Designing a nanobody against 6-phospho-3-hexuloisomerase

The nanobody covers a patch of 6-phospho-3-hexuloisomerase where helices meet loops and strands, a surface that mixes hydrophobic side chains with polar and charged ones. All structures and binding outcomes here are computed, not measured.

Target sequence: MIKKTGKEIINKVASIINDLDEEQVDTFVDEIVKSRTIFVIGAGRSGLVARAFAMRLMHLGFSVYVVGDTVTPSLRPGDLLVAISGSGETASVVSSIITAREHKARVIAITGQEESTVAKGAGVFVKIQTVVRKEKKDRDYTANQLSGATATLTPLGTVFELSSLIFCDSVIAELMKIMGTTESEMKRQHANIE

Starting nanobody: QVQLVESGGGLVQPGGRLRLSCAASGFPLIVHYMQWYRQSPGTERELVAAIGVLGSSTDYGDSVKGRFTISRDNAKTTVYLEMNSLKPEDTATYYCSALYGNREYWGRGTQVTVSS

Predicted structure:
């Protein structure tokens, strides 16, 4: 059962990564490369993904802050807010986007919902679609009532967060190529920070 | 030891040109974001220009846009500020700044004086 469940999760994540919009991904990476200081935000498990991403960015020498940690500097023009929200309606994330725009900072997001407040507020986002919408048809009525939300082998947020984490690590690998940074150099920078 | 060293400042007549350089050394990795600031006595330090790691992303203060150009040579770890059509109002100490690992590093500055 564990091996079967794990394989199913891997297959869902692989499908989500394969379906990423290349233009959205390219724009997301470009915004990071252009930024002065990067601020990351997410709530709950998405907050853990944001923190993991921040750590990786710091290993590359970026200036990075996690919103809600210690004394955080004010956002300025040229700064970038990276928002992670599966629903795209997380109140703290929406509030941070509003603040970032008031300070003329740039905003990018990772979200599962393109019609969400987060997606609209950011303008630039990568859609990680974890919910497969099936048309209701004149099929087996019982099957229709059971709803496809029986992705109950894992919480919906877990697939979004796993996909987001893998996407973020893939962004780091791409940034390493763009910046010409080797893994050995990253490890040395990590030790200097600690 | 991390160090930023500005050069190329001096006295120039109105309408003249100068090229400032900022040599960065001692950083373990390439510096992703470099900036030029300037300050006149009795004023706050103001942003002149900024440049990202690839050299294609630039930003300029309103008062210098169209006259100044920032560029970088990552092989030499050096950032440049080409200053054209200089005005007396451009007279200031120009500082190079680097953002690296949540720290902001500053050079000692180079004086630019625009006077007849």
């Amino acid at each position: 059962m564990i091996k079967k469940t794990g394989k199913e999760i891997i297959n869902k994540v692989a499908s989500i990564i394969n379906d990423l919009d290349e233009e959205q991904v390219d724009t997301f990476v470009d915004e990071i490369v252009k930024s002065r200081t990067i601020f990351v935000i997410g709530a709950g498990r998405s907050g853990l993904v944001a923190r993991a991403f921040a750590m990786r960015l710091m290993h590359l020498g970026f200036s990075v802050y996690v919103v809600g940690d210690t004394v955080t500097p004010s956002l300025r023009p040229g700064d970038l807010l990276v928002a992670i929200s599966g629903s795209g309606e997380t109140a703290s994330v929406v509030s941070s986007i509003i603040t970032a725009r008031e300070h003329k900072a740039r905003v990018i997001a990772i979200t599962g919902q393109e019609e969400s407040t987060v997606a609209k507020g950011a303008g630039v986002f990568v859609k990680i679609q974890t919910v497969v919408r099936k048309e209701k048809k004149d099929r087996d009525y019982t099957a229709n009532q059971l709803s496809g939300a029986t992705a109950t082998l894992t919480p919906l947020g877990t697939v979004f967060e796993l996909s987001s984490l893998i996407f973020c690590d893939s962004v780091i690998a791409e940034l390493m190529k763009i910046m010409g940074t080797t893994e050995s150099e990253m490890k040395r920078q990590h030790a200097n920070i600690e | 030891q991390v160090q930023l060293v500005e050069s190329g400042g001096g006295l120039v007549q109105p309408g003249g040109r100068l090229r400032l350089s900022c040599a960065a050394s001692g950083f373990p990795l390439i510096v992703h974001y470099m900036q030029w600031y300037r300050q006149s006595p009795g004023t706050e330090r103001e942003l002149v220009a900024a440049i990202g790691v690839l050299g294609s992303s630039t930003d300029y203060g309103d008062s210098v846009k169209g006259r100044f150009t920032i560029s970088r040579d990552n092989a030499k770890t050096t950032v440049y500020l080409e200053m054209n059509s200089l005005k007396p109002e451009d007279t200031a100490t120009y500082y190079c700044s680097a953002l690296y690992g949540n720290r902001e590093y500053w050079g000692r500055g180079t004086q630019v004086t625009v006077s007849s």

Numbering runs sequentially along each chain rather than by an antibody scheme. At the start, the binder's CDR1 loop lies against target Ser35, Arg36, Leu60, Phe62, Met179 and Thr181. CDR2 covers target Val33, Lys34 and Ile178, while CDR3 meets target Arg36 and the stretch from Gly61 to Tyr65. Each round makes a replacement in the best design so far and is judged against that design.

Round 1. What happens when L99W puts a large aromatic ring into CDR3?

Result. The replacement is predicted to destabilize the complex, so Leu99 stays. The leucine rests against target Arg36, whereas the tryptophan variant cannot be placed reliably on the target. A rigid indole may be too bulky for the space beside the arginine.

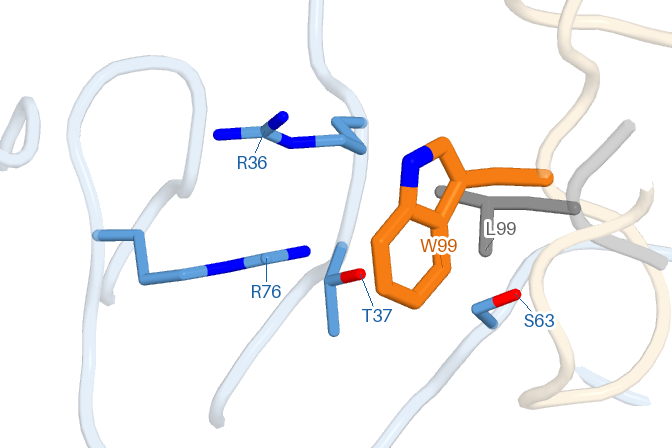
L99W is shown near target Arg36, Thr37, Ser63 and Arg76, with the old side chain gray, the new one orange and target residues blue. Only one of the repeated predictions is pictured each time, with dashes for its possible hydrogen bonds; the description keeps to bonds found in a majority of the models.

Round 2. How does trimming a CDR2 side chain with V53A affect binding?

Result. It is predicted to boost binding and is carried forward. Val53 only grazes target Val33 and Met179, but Ala53 sits against Val33 and forms a backbone-to-backbone hydrogen bond with it. Binder His32 gains a hydrogen bond to the backbone of target Leu60 and contacts with Gly61 and Met179, while binder Leu54 loses contact with target Val33. The smaller side chain probably lets the backbone approach more closely.

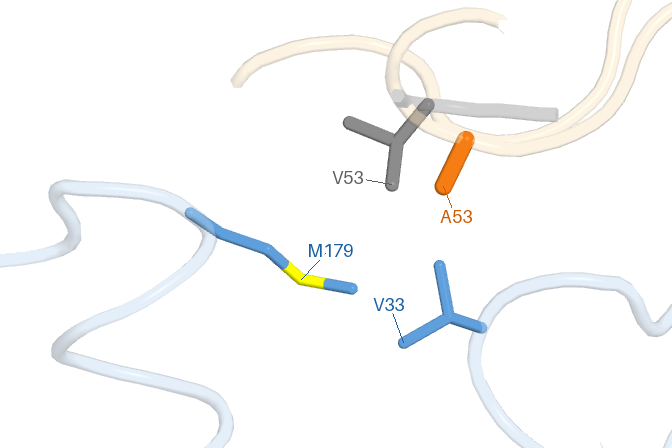
V53A is shown with target Val33 and Met179.

Round 3. What does L54W do at the neighboring CDR2 position?

Result. Predicted binding diminishes sharply, and Leu54 is retained. Leucine lies against target Ile178 and Met179, a good match for an aliphatic group. With tryptophan, no dependable binding mode emerges. Both side chains are hydrophobic, so size or shape is the likelier problem.

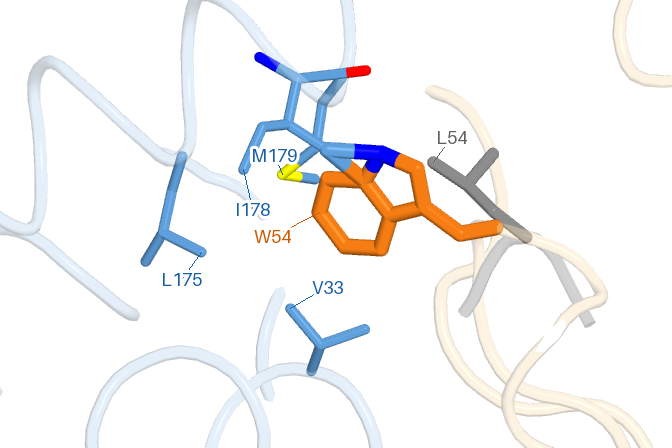
L54W appears beside target Val33, Leu175, Ile178 and Met179.

Round 4. L29I moves a side-chain branch in CDR1. What follows?

Result. The change is predicted to destabilize the complex and is dropped. Leu29 touches target Leu60, Thr181, Glu185 and Gln189, while the placement of the isoleucine variant is uncertain. Branching right next to the backbone may restrict the loop or point the side chain away from these partners.

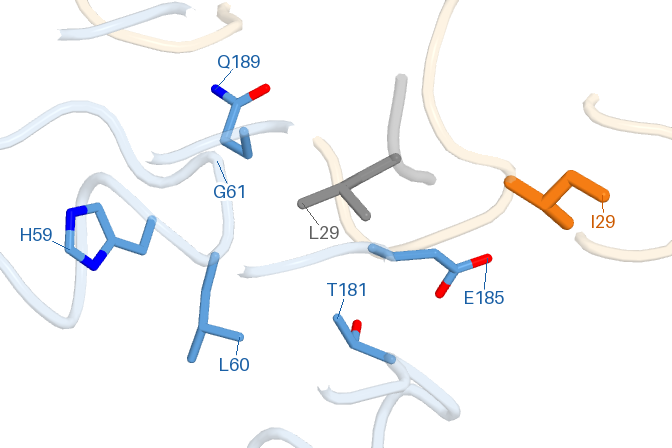
L29I is laid onto the earlier design's pose, near target Leu60, Thr181, Glu185 and Gln189.

Round 5. How does the design respond to S56I, which makes a polar CDR2 position hydrophobic?

Result. It is predicted to bind far more weakly, so Ser56 remains. The serine hydrogen-bonds to the backbone of target Val33 and nestles against Val33 and Lys34. The variant has no well-defined position on the target. Isoleucine lacks a hydroxyl and adds bulk, and either difference could be responsible.

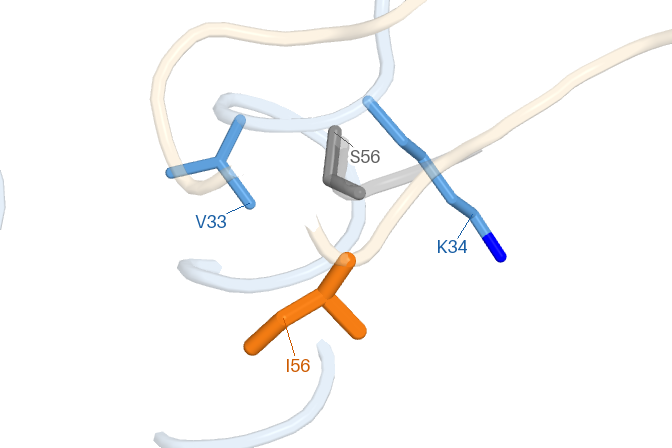
S56I is shown with target Val33 and Lys34.

Round 6. What is the effect of turning a CDR3 amide into an acid with N102D?

Result. A large destabilization is predicted, and Asn102 stays. Asparagine hydrogen-bonds to target Ser63 and the backbone of Val64, and leans on Tyr65. The aspartate variant yields no trustworthy arrangement. Aspartate has almost the same shape, but its charged side chain cannot donate a hydrogen bond, which suggests that this strand needs a neutral partner or a donor.

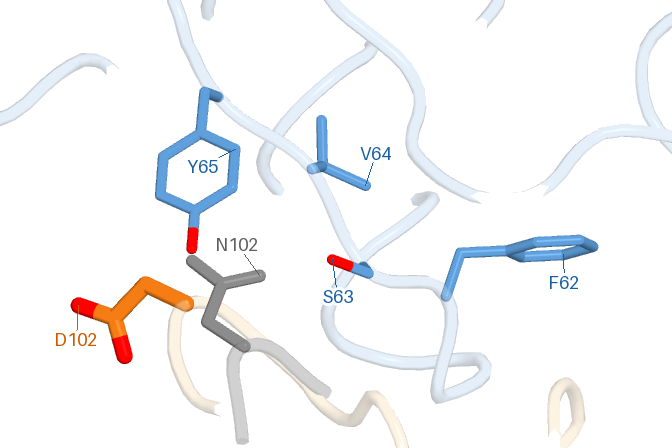
N102D appears with target Phe62, Ser63, Val64 and Tyr65.

Round 7. Y33E brings a negative charge into CDR1. How does it fare?

Result. It is predicted to diminish binding greatly and is set aside. Tyr33 lies against target Ser35 and Arg36, and with glutamate the binder's orientation becomes uncertain. An acid could in principle pair with the arginine, but here that apparently does not make up for losing the ring's broad surface.

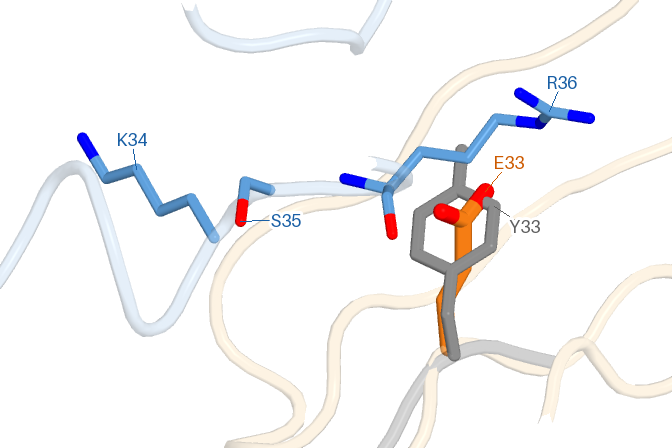
Y33E is laid onto the earlier design's pose, beside target Lys34, Ser35 and Arg36.

Round 8. What comes of stiffening CDR3 with G101P?

Result. Proline is predicted to destabilize the complex severely, so Gly101 is kept. The glycine backbone hydrogen-bonds to the backbone of target Gly61 and to Ser63. No reliable fit is found for the variant. Proline has no backbone NH and allows few conformations, so it probably disrupts this pairing.

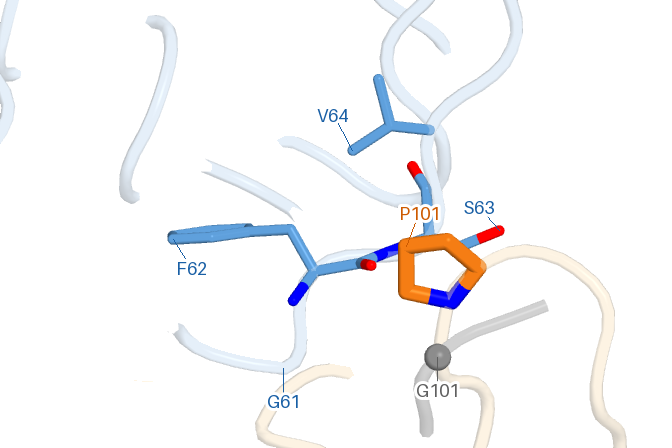
G101P is laid onto the earlier design's pose, along target Gly61 to Val64.

Round 9. How does exchanging one CDR3 aromatic for another, Y100W, change things?

Result. Binding is predicted to diminish steeply, leaving Tyr100 in place. Tyrosine covers target Gly61 and hydrogen-bonds to Gln189, while the variant's contacts cannot be assigned with confidence. Tryptophan is wider and has no hydroxyl at its tip, so it may be unable to serve both partners.

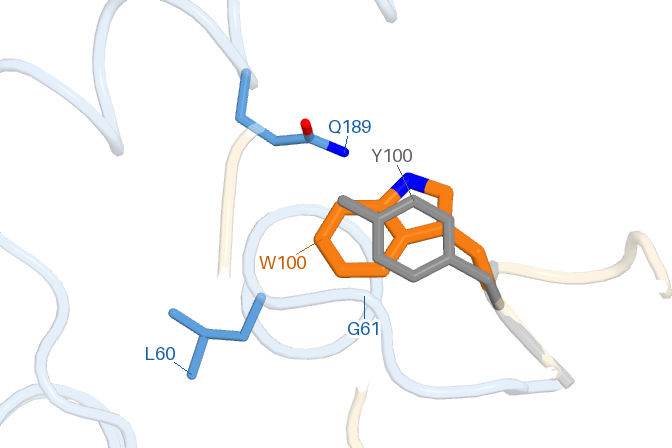
Y100W is shown with target Leu60, Gly61 and Gln189.

Round 10. What does a positive charge in CDR1, from Y33K, do?

Result. It is predicted to destabilize the complex strongly and is discarded. In place of the Tyr33 contacts with target Ser35 and Arg36, there is no clear binding mode. Repulsion from the arginine may contribute, but since both charges fare badly, loss of the ring is the simpler inference.

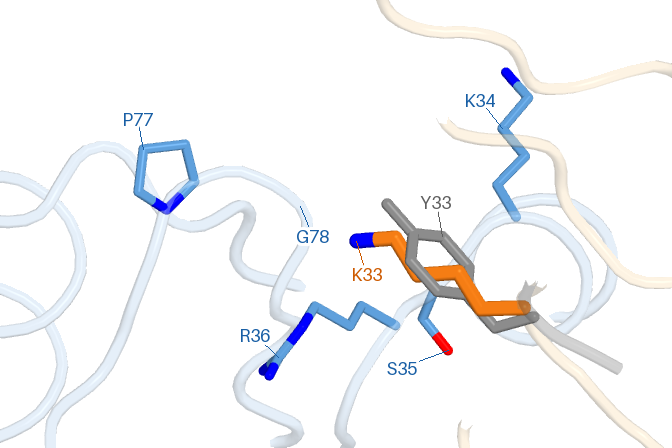
Y33K is laid onto the earlier design's pose, near target Lys34, Ser35, Arg36 and Pro77.

Round 11. G52S adds a small side chain to CDR2. What is the outcome?

Result. The replacement is predicted to stabilize the complex and joins V53A in the best design so far. Gly52 hardly reaches target Val33 and Lys34, whereas Ser52 rests on Lys34. Binder Leu54 regains contact with target Val33, but binder Ala53 loses its packing there, and both Ala53 and Ser56 lose their hydrogen bonds to that residue's backbone. Serine may fill a small gap, though this mixed exchange does not fully explain the gain.

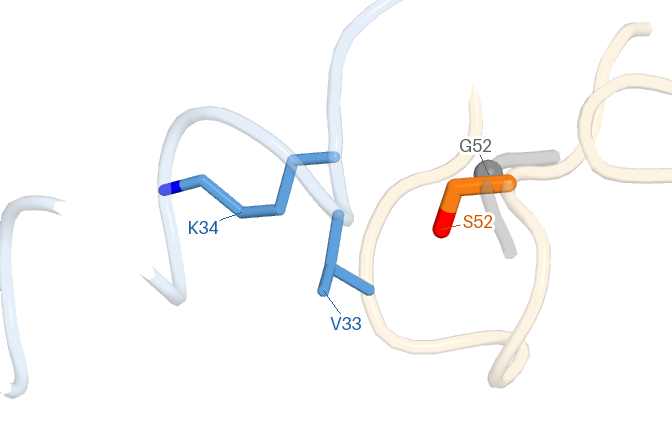
G52S appears beside target Val33 and Lys34.

Round 12. How does a larger CDR1 ring, Y33W, perform?

Result. Tryptophan is predicted to diminish binding, so Tyr33 stays. Trp33 keeps the contact with target Arg36 but gives up Ser35. Binder Ser52 and Ser57 also lose target Lys34, and binder Leu99 loses Arg36. An aromatic ring seems to preserve more than either charged residue does, but the larger one may push its neighbors off the surface.

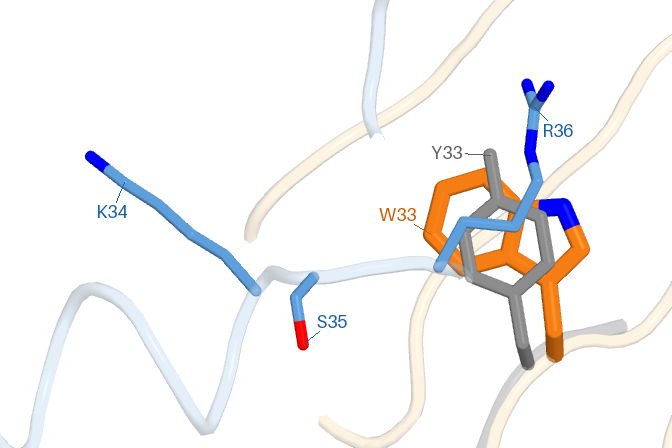
Y33W is shown with target Lys34, Ser35 and Arg36.

Round 13. What happens when I30L swaps isomers in CDR1?

Result. Predicted binding is essentially unchanged, and Ile30 is retained. Isoleucine sits against target Met179, which leucine only brushes. Snug packing at this position therefore appears to matter little.

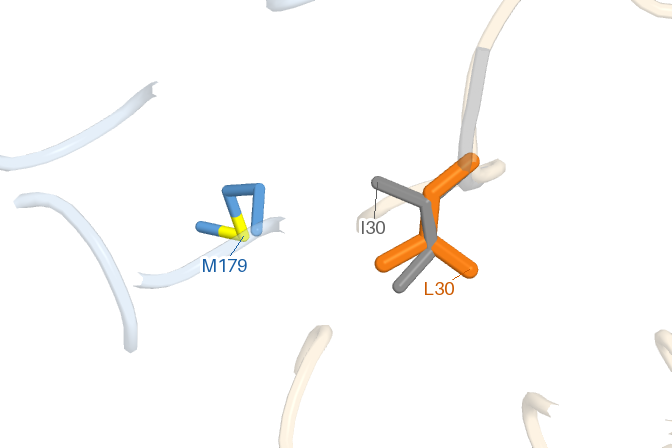
I30L appears next to target Met179.

Round 14. L29Y puts an aromatic ring with a hydroxyl into CDR1. How does the complex respond?

Result. The replacement is predicted to boost binding greatly and is carried forward. Tyr29 keeps leucine's contacts with target Leu60, Thr181, Glu185 and Gln189 and adds a hydrogen bond to the Glu185 backbone. Binder Ala53 now touches target Met179. Binder His32 gains a hydrogen bond to the backbone of target Arg36, giving up its bond to Leu60 and its contacts with Gly61 and Met179. Like leucine and unlike isoleucine, tyrosine is unbranched next to the backbone, and its long, polar-tipped side chain plausibly suits this partly hydrophobic, partly polar site.

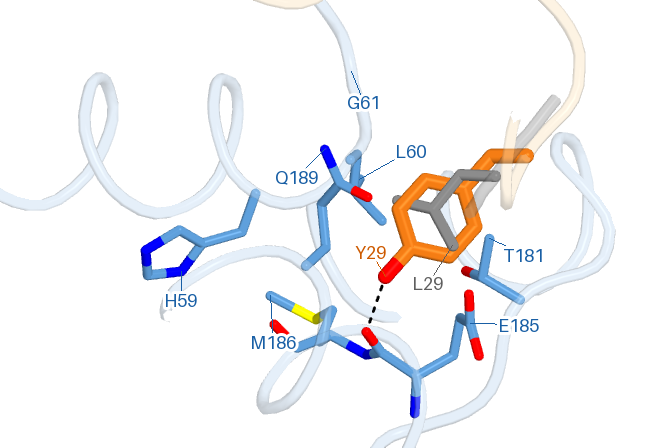
L29Y is shown among target Leu60, Thr181, Glu185, Met186 and Gln189.

Round 15. What does G101S, a small polar addition to CDR3, do?

Result. The predicted stability of the complex is about the same, so Gly101 stays. Ser101 preserves the backbone pairing with target Gly61 and adds a hydrogen bond to the backbone of Met58. Binder Asn102 now bonds to target Ser63 through its backbone instead of its side chain. An extra hydrogen bond need not bring a net gain, perhaps because the hydroxyl must give up water to form it. Serine's tolerance also suggests that proline's problem lies in its backbone.

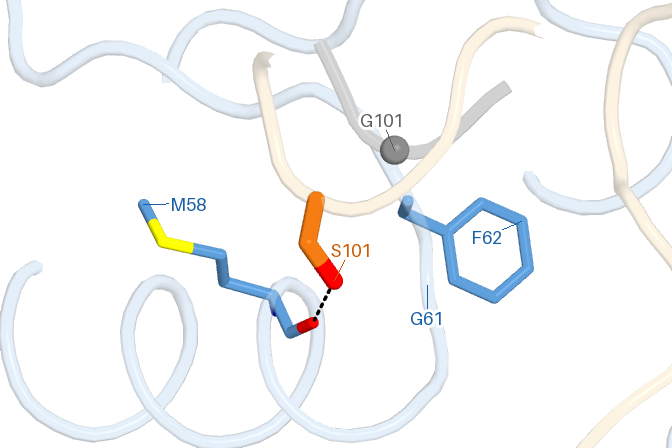
G101S appears with target Met58, Gly61 and Phe62.

The best design overall is L29Y/G52S/V53A. It is predicted to bind far better than the starting nanobody, and its interface is modelled with confidence.

Final nanobody: QVQLVESGGGLVQPGGRLRLSCAASGFPYIVHYMQWYRQSPGTERELVAAISALGSSTDYGDSVKGRFTISRDNAKTTVYLEMNSLKPEDTATYYCSALYGNREYWGRGTQVTVSS

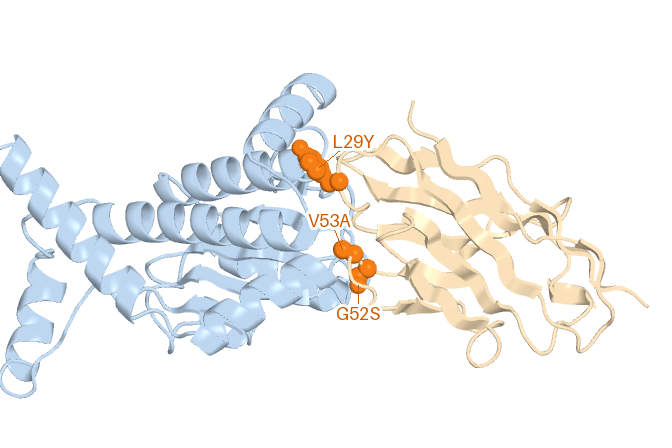
The whole final complex is shown with the target pale blue, the binder pale orange and the side chains changed by L29Y/G52S/V53A as orange spheres.

What does this target want from a binder? In CDR1, the predictions favor tyrosine at position 29, lying against target Leu60, Thr181, Glu185 and Gln189 and bonding to the Glu185 backbone. They also favor tyrosine at 33, against target Arg36, while position 30 accepts either isoleucine or leucine. In CDR2 they favor small residues, namely serine at 52 beside target Lys34, alanine at 53 and serine at 56, around a medium-sized hydrophobic Leu54 that meets target Val33 and Ile178. In CDR3 they favor Leu99 against target Arg36 and Ser63, Tyr100 over target Gly61, glycine or serine at 101 to pair with the Gly61 backbone, and the neutral amide of Asn102 along target Ser63 to Tyr65.

The predictions argue against tryptophan at binder positions 33, 54, 99 and 100, isoleucine at 29 and 56, either charge at 33, aspartate at 102 and proline at 101. Overall, they favor uncharged side chains sized to their sites, with hydrogen bonds to the target's exposed backbone.